Nanobody replacements against the cysteine protease Prp of Mageeibacillus indolicus

The target is Prp, a cysteine protease that processes a ribosomal protein; the chain used here may be only one domain of it.

Target sequence: MITVTFHSLAAESQLNGFSLVGHAGYAKPGQPDIVCAALTALSTGTIGTLQDILQVPIAYEVEDGNIACMVRTDGLDAGKLHDVDLILRSLQLAVQQIELSYGDEYVKIN

The binder is a nanobody, a single antibody domain that reaches its target mainly through three loops, CDR1, CDR2 and CDR3.

Starting binder sequence: QVQLVESGGGLVQAGGSLRLSCAASGSDLSEFLHGWYRQAPGKQRELVAAIFISDFADYADSVKGRFTLSRDNAKNTVYLQMNSLKPEDTAVYYCNVAYQKDYWGQGTQVTVSS

Predicted starting complex, target first:
Amino acid sequence: MITVTFHSLAAESQLNGFSLVGHAGYAKPGQPDIVCAALTALSTGTIGTLQDILQVPIAYEVEDGNIACMVRTDGLDAGKLHDVDLILRSLQLAVQQIELSYGDEYVKIN
Amino acid sequence: QVQLVESGGGLVQAGGSLRLSCAASGSDLSEFLHGWYRQAPGKQRELVAAIFISDFADYADSVKGRFTLSRDNAKNTVYLQMNSLKPEDTAVYYCNVAYQKDYWGQGTQVTVSS
Repeated sequence: MITVTFHSLAAESQLNGFSLVGHAGYAKPGQPDIVCAALTALSTGTIGTLQDILQVPIAYEVEDGNIACMVRTDGLDAGKLHDVDLILRSLQLAVQQIELSYGDEYVKIN
Repeated sequence: QVQLVESGGGLVQAGGSLRLSCAASGSDLSEFLHGWYRQAPGKQRELVAAIFISDFADYADSVKGRFTLSRDNAKNTVYLQMNSLKPEDTAVYYCNVAYQKDYWGQGTQVTVSS
């Protein structure tokens, strides 16, 4: 199972990061796991959008069973903070669709 | 129930040091991303430092080189060592962990006088 968590600046506030921990366990041994592949593509694509398109400062890890990204929010104006929140909520919606499609035994969003 | 308790805040003169602690209870949080945030009066809360599962720590530019984030997994505790403090570091400091949801401490006041 992959546990997906979104970080916020404060309770009920703008999102500033995400974490994916674990493995889906959907595939048979020796076969590609399409659930893991989908979440990796979505999460690394989001990292690329934040870094290369929006060009905000980030820190991230991409390792087996551990993908996490945090946006450095000091010095960002309200427009940049808004755009970060929108990008991360788009990822959140996409993960929710994967959870609905495959079940929460493989992907659980918090 | 997961609970986070910050401690170590206080009043200090500029150039001084403080060490903040964030003790977690109710679950083992040693393998989760932890963050320290701060909020000055009239300002938005901002990320100060984050420590990743690998123990990689990242810092806001305004505190890099002065603040050090570390983790003691045996005590389920994260520390923020704050050196060379400046009046602009005055804020309420909050610890955060993203476990099954976002968990926040109550906050600890840091006041740096000139």

Both chains are numbered sequentially from their first residue. The structures and the binding outcomes described here are all calculated; none has been measured.

The site is largely a surface of target strands. At one end lie target Thr3, Thr5, His7 and Ser8, with Asn110 nearby. Across the middle run target Ala59, Tyr60, Glu61, Asn66, Ala68 and Met70. At the far edge sit the charged residues Arg72 and Asp74. In the starting model, CDR2 covers the middle, CDR3 lies over the first end, and CDR1 adds Leu33 against Met70. Each mutant below is compared with the parent, meaning the best design so far; the first parent is the starting binder.

Mutant 1. The replacements are Leu33→Gly/Phe52→His/Tyr99→Met/Asp102→Tyr. Judged against the parent, this mutant's predicted hold on the target is much looser, so the parent stays. In the parent, Leu33 packs against target Met70, Phe52 covers Ala59, Tyr60, Glu61, Ala68 and Met70, the backbone of Tyr99 hydrogen-bonds Thr5, and Asp102 bonds to Ser8. The mutant cannot be placed reliably on the target, so its new contacts cannot be read. Glycine has no side chain to replace leucine's packing, which may contribute, but four changes came together.

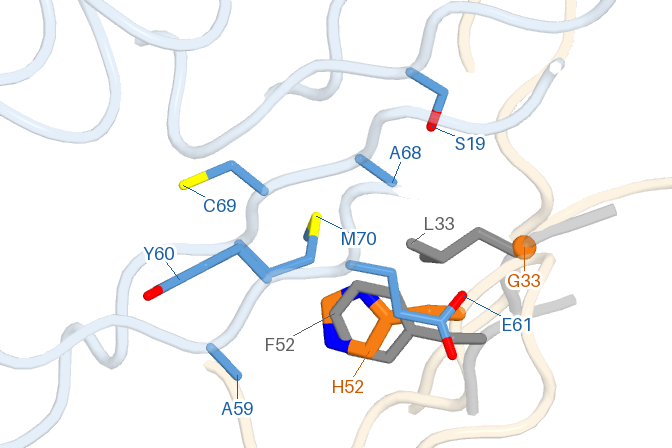
Phe52→His and Leu33→Gly, laid onto the parent's pose, with old side chains in gray, new ones in orange and target residues such as Tyr60, Glu61 and Met70 in blue. Dashes in these pictures mark polar contacts in a single prediction; a bond that most other predictions lack is treated as absent in the text.

Mutant 2. Phe52→Leu/Asp58→Ile, when compared with the parent, produces much looser binding in the prediction, and neither replacement is kept. Both positions are in CDR2. Phe52 is the broad aromatic contact in the middle of the site, while Asp58 packs on target Ala59 and forms a salt bridge with target Arg72. No trustworthy placement emerges for the mutant. Isoleucine carries no charge to pair with Arg72, a plausible part of the loss, though the leucine may matter as much.

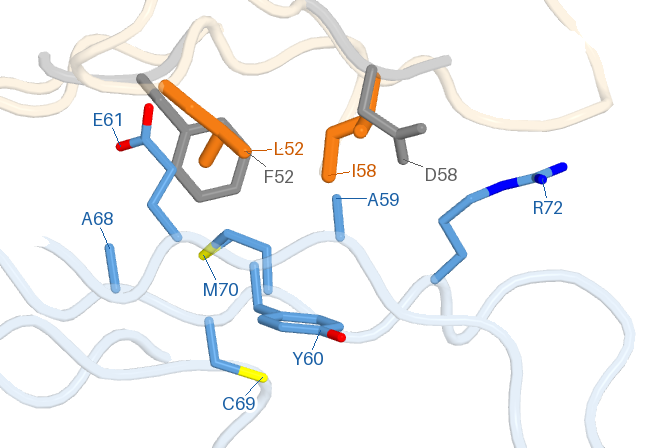
Phe52→Leu and Asp58→Ile in CDR2, with target Ala59, Tyr60, Met70 and Arg72.

Mutant 3. Against the parent, Phe52→Tyr/Tyr59→Phe is predicted to leave the binder a much poorer one, and the parent is retained. Tyr59, also in CDR2, only grazes target Arg72 in the parent, whereas Phe52 is heavily engaged. The mutant's pose is too uncertain to interpret. Tyrosine keeps the aromatic ring but adds a polar hydroxyl, which may be unwelcome where Phe52 packs; the pair does not settle which replacement is responsible.

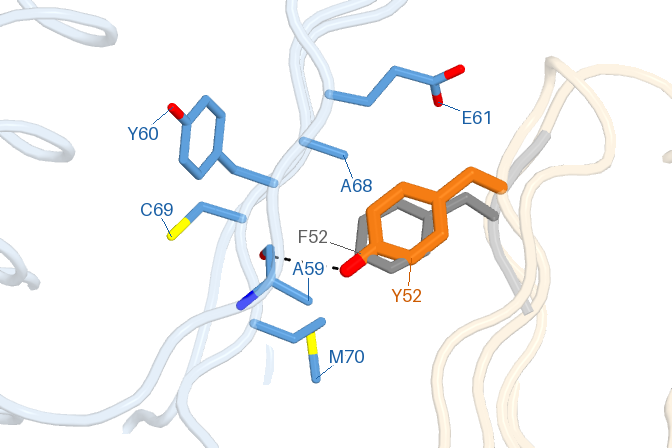
Phe52→Tyr in CDR2, with target Ala59, Tyr60, Glu61, Ala68 and Met70.

Mutant 4. Phe52→His/Tyr99→Leu: probably a much worse binder than the parent, by prediction, and not carried forward. Phe52 supplies its broad packing over the middle of the site, and Tyr99 in CDR3 reaches target Thr5 through its backbone. Again the model gives no dependable position for the mutant. Histidine is smaller and more polar than phenylalanine, so it may cover this surface less well, but the contribution of Leu99 cannot be separated.

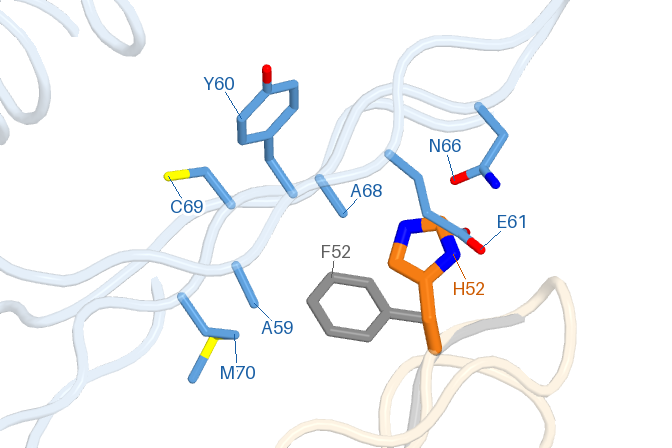
Phe52→His, laid onto the parent's pose, with target Ala59, Tyr60, Glu61, Asn66 and Met70.

Mutant 5. Binding strength for Lys101→Gly/Asp102→Gln seems higher than for the parent, according to the prediction, and this mutant becomes the new parent. Both residues are in CDR3. Lys101 had only a slight contact with target Asn110, and Gly101 now brushes Thr5 and Asn110. Gln102 keeps what Asp102 had: packing on target His7 and hydrogen bonds to both the side chain and backbone of Ser8. Backbone bonds from Leu47 to Thr73 and from Gln100 to Asn110 disappear, so the contacts do not explain the gain.

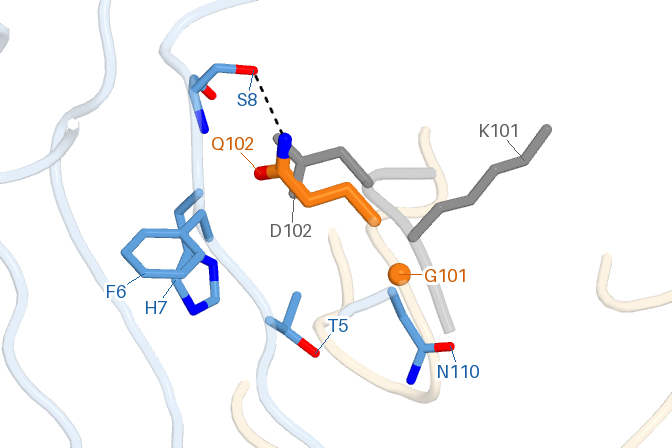
Asp102→Gln and Lys101→Gly in CDR3, with target Thr5, His7, Ser8 and Asn110.

Mutant 6. With Phe52→Trp/Ile53→Asn, the mutant's hold on the target is predicted to be much looser than the parent's, and the parent stands. Phe52 packs across the middle of the site, and its CDR2 neighbor Ile53 packs on target Asn66. The mutant has no reliable modelled placement. Tryptophan is aromatic but bulkier than phenylalanine, so it may not fit the same space; Asn53 could also be at fault.

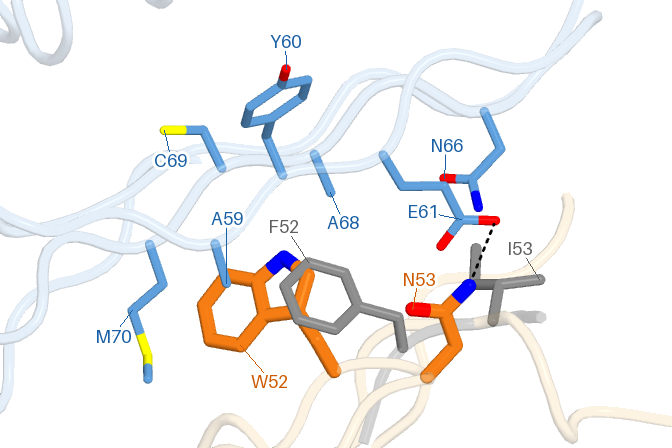
Phe52→Trp and Ile53→Asn, with target Tyr60, Glu61, Asn66, Ala68 and Met70.

Mutant 7. Phe32→Ser/Gln100→Glu, when compared with the parent, produces tighter binding in the prediction, and both replacements are carried forward. Residue 32, in CDR1, has no lasting contact with the target before or after. Residue 100, in CDR3, lies lightly against target Thr3, Thr5 and Asn110 as either glutamine or glutamate. The contacts are essentially unchanged and leave the improvement unexplained.

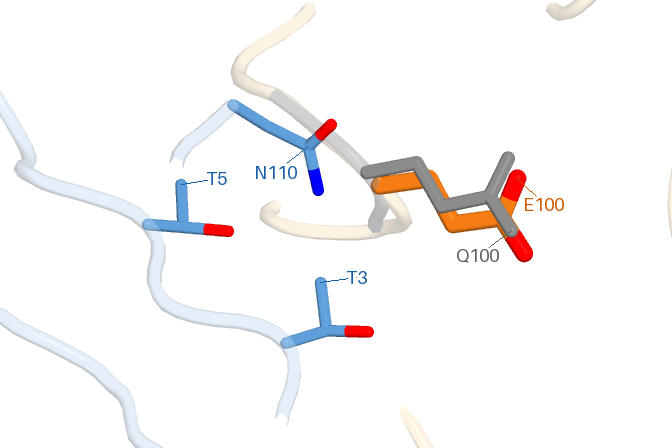
Gln100→Glu in CDR3, with target Thr3, Thr5 and Asn110.

Mutant 8. Against the parent, Ser54→Thr/Gly101→Arg is predicted to leave the binder a poorer one, so neither is kept. In CDR2, Thr54 preserves serine's hydrogen bond to target Glu61 and adds packing on it. In CDR3, Arg101 packs on target Asn110, which Gly101 only touched. Backbone bonds from Tyr99 to Thr5 and from Glu100 to Asn110 also appear. The contacts increase while the prediction falls, so they do not account for the result.

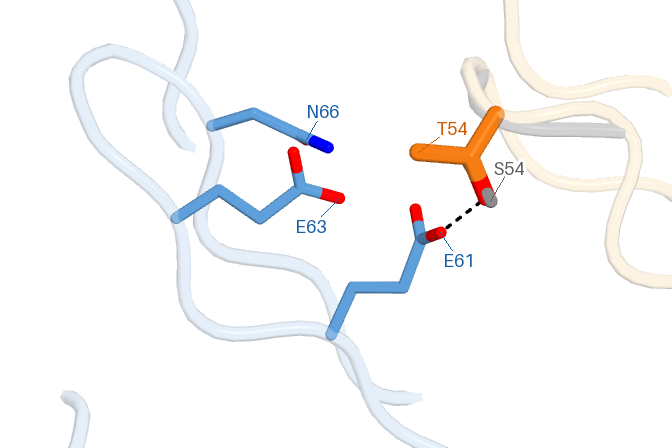
Ser54→Thr in CDR2, with target Glu61, Glu63 and Asn66.

Mutant 9. Leu33→Val/Phe52→Met/Ile53→Thr/Glu100→Asp: probably a much worse binder than the parent, as modelled, and set aside. Val33 still packs on target His7 and Met70. Thr53 keeps packing on Asn66 and adds hydrogen bonds to Glu61 and Asn66, while the backbone of Asp100 bonds to Asn110. Met52 retains most of phenylalanine's packing but loses Ala59. Losing the aromatic ring at 52 may outweigh the added bonds, though four replacements arrive together.

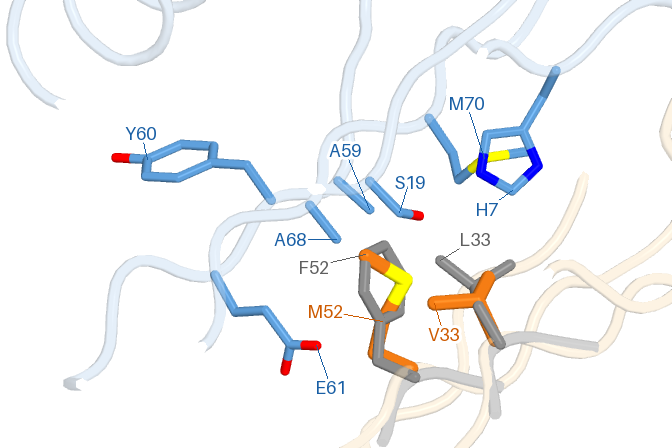
Phe52→Met and Leu33→Val, with target His7, Ala59, Tyr60, Ala68 and Met70.

Mutant 10. Binding strength for Ile53→Arg/Phe56→Lys seems level with the parent's in the prediction, and the parent is kept. Arg53 packs on target Val21 as well as Asn66, and its backbone bonds to Glu61. Phe56, elsewhere in CDR2, merely skimmed target Ala59 and Glu61; the Lys56 side chain hydrogen-bonds the backbone of Tyr60. These additions bring no predicted net gain, and the contacts do not show what offsets them.

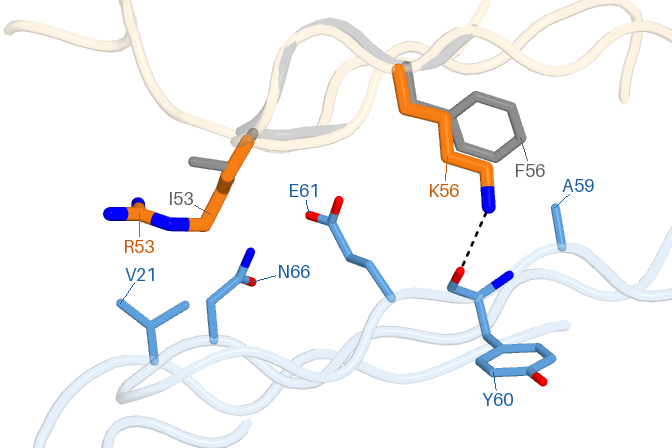
Ile53→Arg and Phe56→Lys in CDR2, with target Val21, Tyr60, Glu61 and Asn66.

Mutant 11. With Ile53→Tyr/Gly101→Tyr, the mutant's predicted hold on the target is looser than the parent's, and the parent remains. Tyr53 packs on target Val21, Asn66 and Ala68 and hydrogen-bonds Ser19, a wider reach than Ile53 had. Tyr101 packs on Asn110. Framework residue Trp104 meanwhile loses its packing on Ala10. Two bulky side chains may disturb the fit, but the contact list itself does not make the loss obvious.

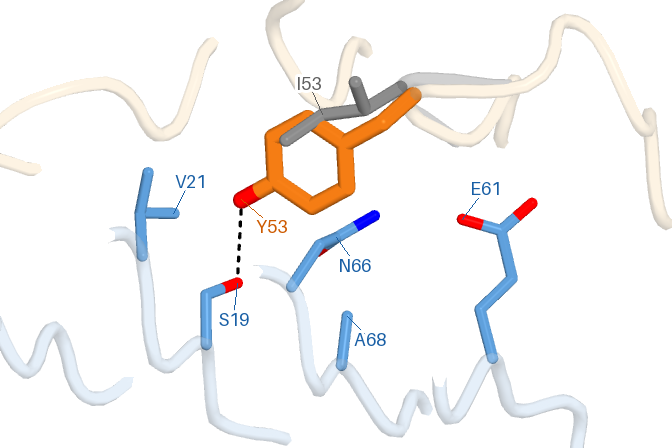
Ile53→Tyr in CDR2, with target Ser19, Val21, Glu61, Asn66 and Ala68.

Mutant 12. Phe52→Leu/Asp58→Tyr/Asn96→Phe/Gly101→Gln, when compared with the parent, produces much looser predicted binding, and none of the four is kept. The parent has Phe52 over the middle of the site, Asp58 paired with target Arg72, and slight CDR3 contacts from Asn96 to His7 and from Gly101 to Thr5 and Asn110. The mutant's position is unresolved. Tyr58 lacks the negative charge that pairs with Arg72, a possible factor among four.

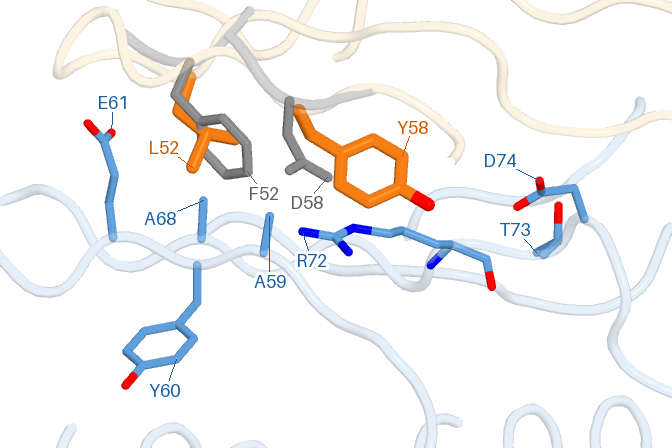
Phe52→Leu and Asp58→Tyr, laid onto the parent's pose, with target Ala59, Tyr60, Met70 and Arg72.

Mutant 13. Against the parent, Asp28→Thr/His34→Val/Phe56→Lys/Ala98→Ile is predicted to leave the binder a better one, and all four replacements enter the new parent. Residues 28 and 34, in CDR1, have no steady target contact. Lys56 again hydrogen-bonds the backbone of target Tyr60. In CDR3, Ile98 packs on Thr5 and His7, where Ala98 made only light contact; its larger nonpolar side chain may help. Leu47 also gains contact with Arg72, while Asp61 loses its salt bridge there. The share of each replacement is unknown.

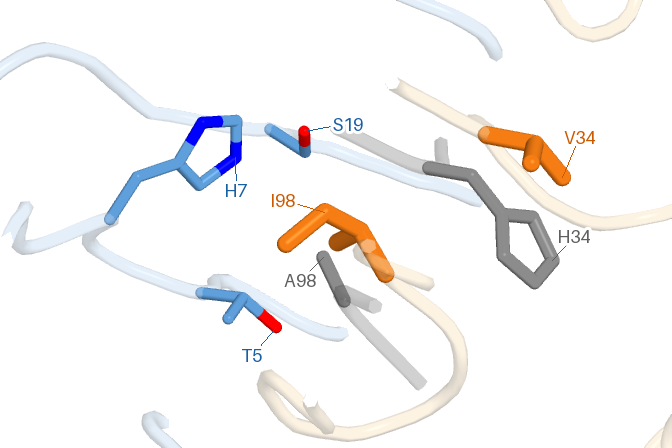
Ala98→Ile and His34→Val, with target Thr5, His7 and Ser19.

Mutant 14. Phe52→Ile/Ile53→Tyr: probably a worse binder than the parent, by prediction, so the parent stays. Ile52 packs only on target Tyr60 and Glu61, giving up Ala59, Ala68 and Met70. Tyr53 packs on Asn66 and Ala68, and its backbone bonds to Glu61. Leu47 loses its contacts with Arg72. The smaller, nonaromatic side chain at 52 probably covers too little of the surface, although Tyr53 may share the blame.

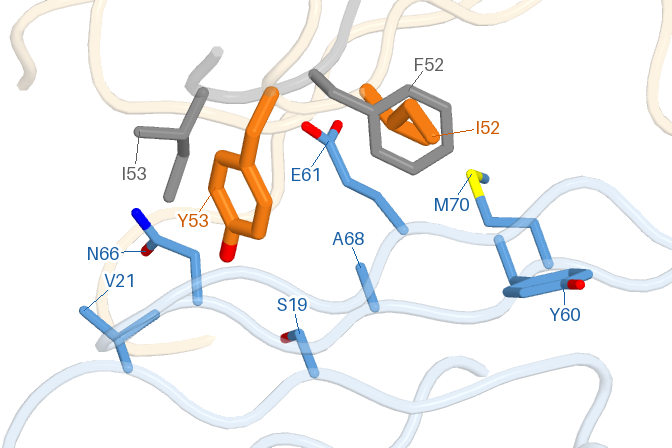
Phe52→Ile and Ile53→Tyr, with target Tyr60, Glu61, Asn66, Ala68 and Met70.

Mutant 15. Binding strength for Leu33→Asp/Gly101→Ser seems level with the parent's, as computed, and neither replacement is adopted. Asp33 exchanges leucine's packing on target Met70 for a hydrogen bond to Asn66, but places a negative charge near Glu61. Ser101 touches Thr5 and Asn110 lightly, without the backbone bond to Thr5 that Gly101 makes. The new hydrogen bond may roughly compensate for the lost packing and the like charges.

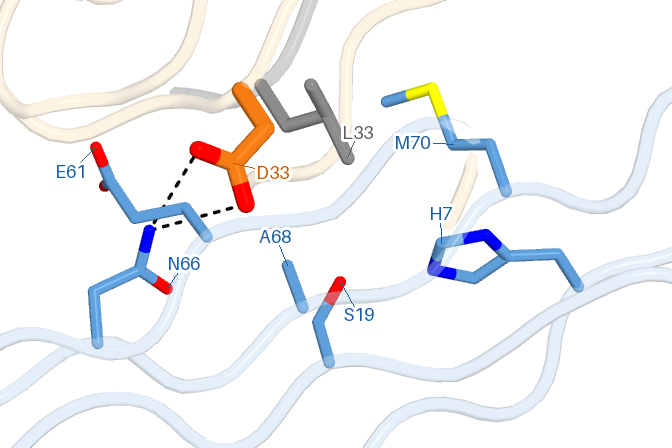
Leu33→Asp in CDR1, with target Glu61, Asn66, Ala68 and Met70.

Mutant 16. With Ile53→Gly/Tyr59→Lys, the mutant's hold on the target is predicted to be looser than the parent's, and the parent is retained. Gly53 loses the packing on target Asn66, leaving a backbone hydrogen bond to Glu61. Lys59 still only skirts Arg72, as Tyr59 did. Phe52 also loses contact with Met70. The missing side chain at 53 is one likely cause; a positive lysine near Arg72 is another.

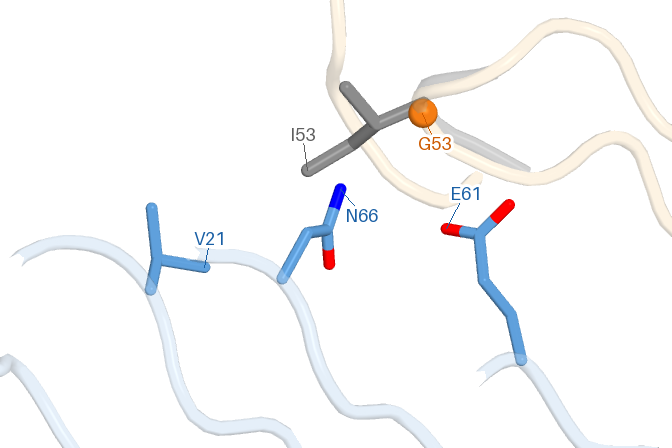
Ile53→Gly in CDR2, with target Val21, Glu61 and Asn66.

Mutant 17. Phe52→Met/Ser54→Thr/Tyr59→Ser/Ile98→Val, when compared with the parent, produces looser binding in the prediction, and all four are dropped. Met52 keeps target Ala59, Tyr60 and Glu61 but loses Ala68 and Met70. Thr54 retains the bond to Glu61 and adds packing on Glu61 and Glu63. The backbone of Ser59 bonds to Arg72, and Val98 still packs on Thr5 and His7. The reduced coverage at 52 may dominate, but the set cannot prove it.

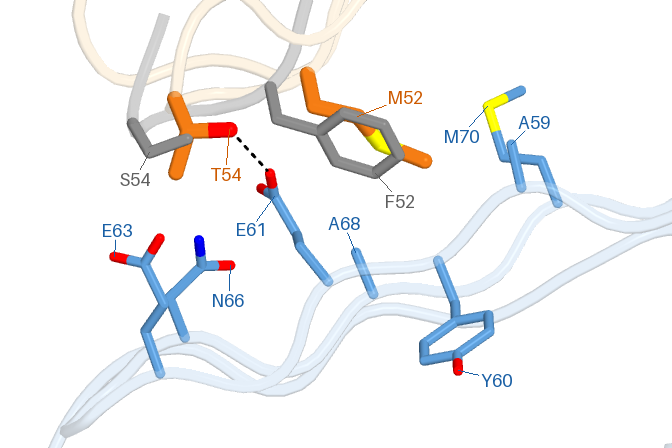
Phe52→Met and Ser54→Thr, with target Ala59, Glu61, Glu63, Ala68 and Met70.

Mutant 18. Against the parent, Ile98→Leu/Gly101→Leu is predicted to leave the binder a much poorer one, and the parent stands. Leu98 packs on target Thr5 and His7 just as Ile98 does. Leu101 packs on Asn110 but gives up the backbone bond to Thr5. Farther away, Ala50 and Phe52 lose Met70. The bulkier residue at 101 may shift the binder, though the listed contacts do not fully explain so large a drop.

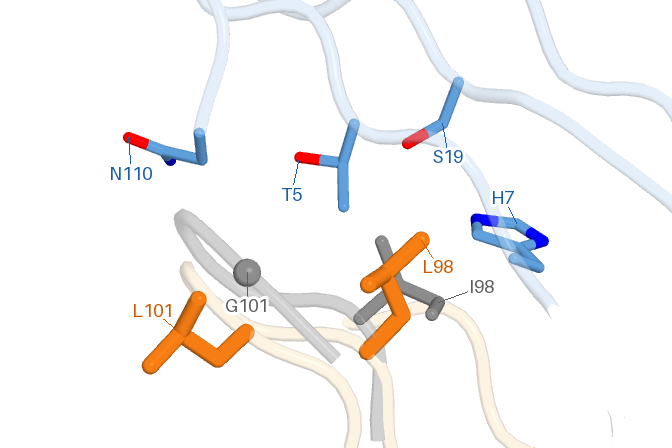
Ile98→Leu and Gly101→Leu in CDR3, with target Thr5, His7 and Asn110.

Mutant 19. Asp58→Val/Gln102→Ser: probably a worse binder than the parent, as modelled, and not carried forward. Val58 packs on target Ala59 and Arg72 but cannot form aspartate's salt bridge, although Asp61 gains one with Arg72. Ser102 loses the packing on His7 and the hydrogen bonds to Ser8, and only skims Thr5 and Phe6. Serine is shorter than glutamine, which may put those partners out of reach; the two losses cannot be weighed separately.

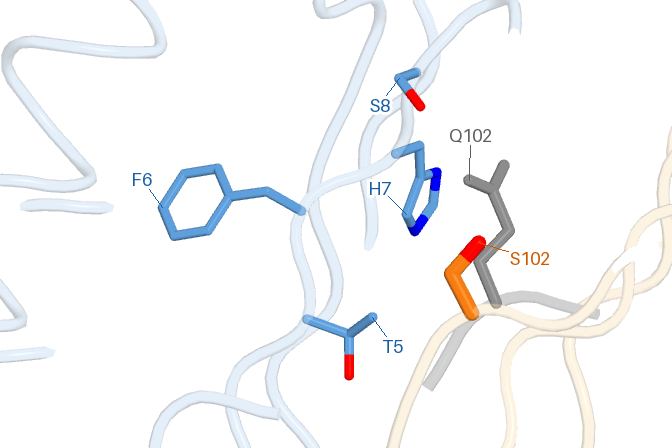
Gln102→Ser in CDR3, with target Thr5, Phe6, His7 and Ser8.

The best design is therefore the parent established by mutant 13. It combines the replacements of mutants 5, 7 and 13, and is predicted to bind far better than the starting binder.

Final binder sequence: QVQLVESGGGLVQAGGSLRLSCAASGSTLSESLVGWYRQAPGKQRELVAAIFISDKADYADSVKGRFTLSRDNAKNTVYLQMNSLKPEDTAVYYCNVIYEGQYWGQGTQVTVSS

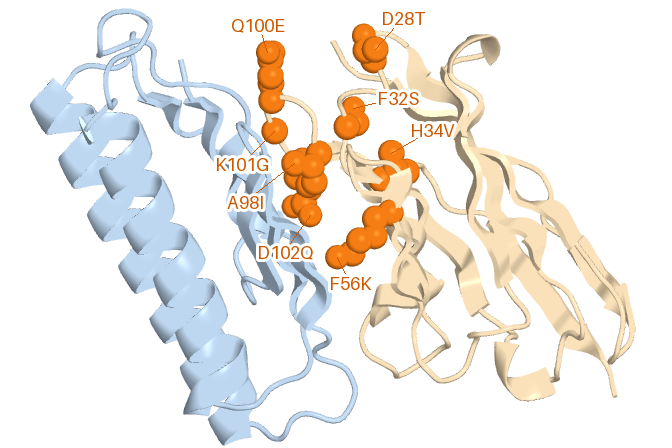
The whole final complex, with the target in pale blue, the binder in pale orange and the side chains that differ from the start as orange spheres.

What this target wants from a binder

The predictions favor phenylalanine at binder position 52, packed over target Ala59, Tyr60, Glu61, Ala68 and Met70. Histidine, leucine, tyrosine, tryptophan, methionine and isoleucine all appear there only in mutants predicted to be worse, though always with other replacements. Beside it, position 53 suits isoleucine against Asn66; arginine came out level alongside Lys56. Serine at 54 bonds to Glu61, and threonine offered no predicted advantage.

At 58, an acidic side chain pairs with target Arg72, and the uncharged replacements isoleucine, tyrosine and valine all belong to weaker predictions. Lysine at 56 can bond to the backbone of Tyr60, in one level and one improved mutant.

In CDR3, the predictions favor a nonpolar isoleucine at 98 against Thr5 and His7, and glutamine at 102, a neutral polar side chain long enough to reach Ser8. Glycine suits 101: arginine, tyrosine, glutamine and leucine there accompany losses, while serine came out level. At 33, leucine packs on Met70, yet aspartate was level too, so that position seems more tolerant.

The main things to avoid are giving up the aromatic packing at 52, removing the charge at 58 and adding bulk at 101. Extra contacts alone are a poor guide, since several mutants gained them without a better prediction. Because most replacements were tested in combination, these remain preferences to test one at a time.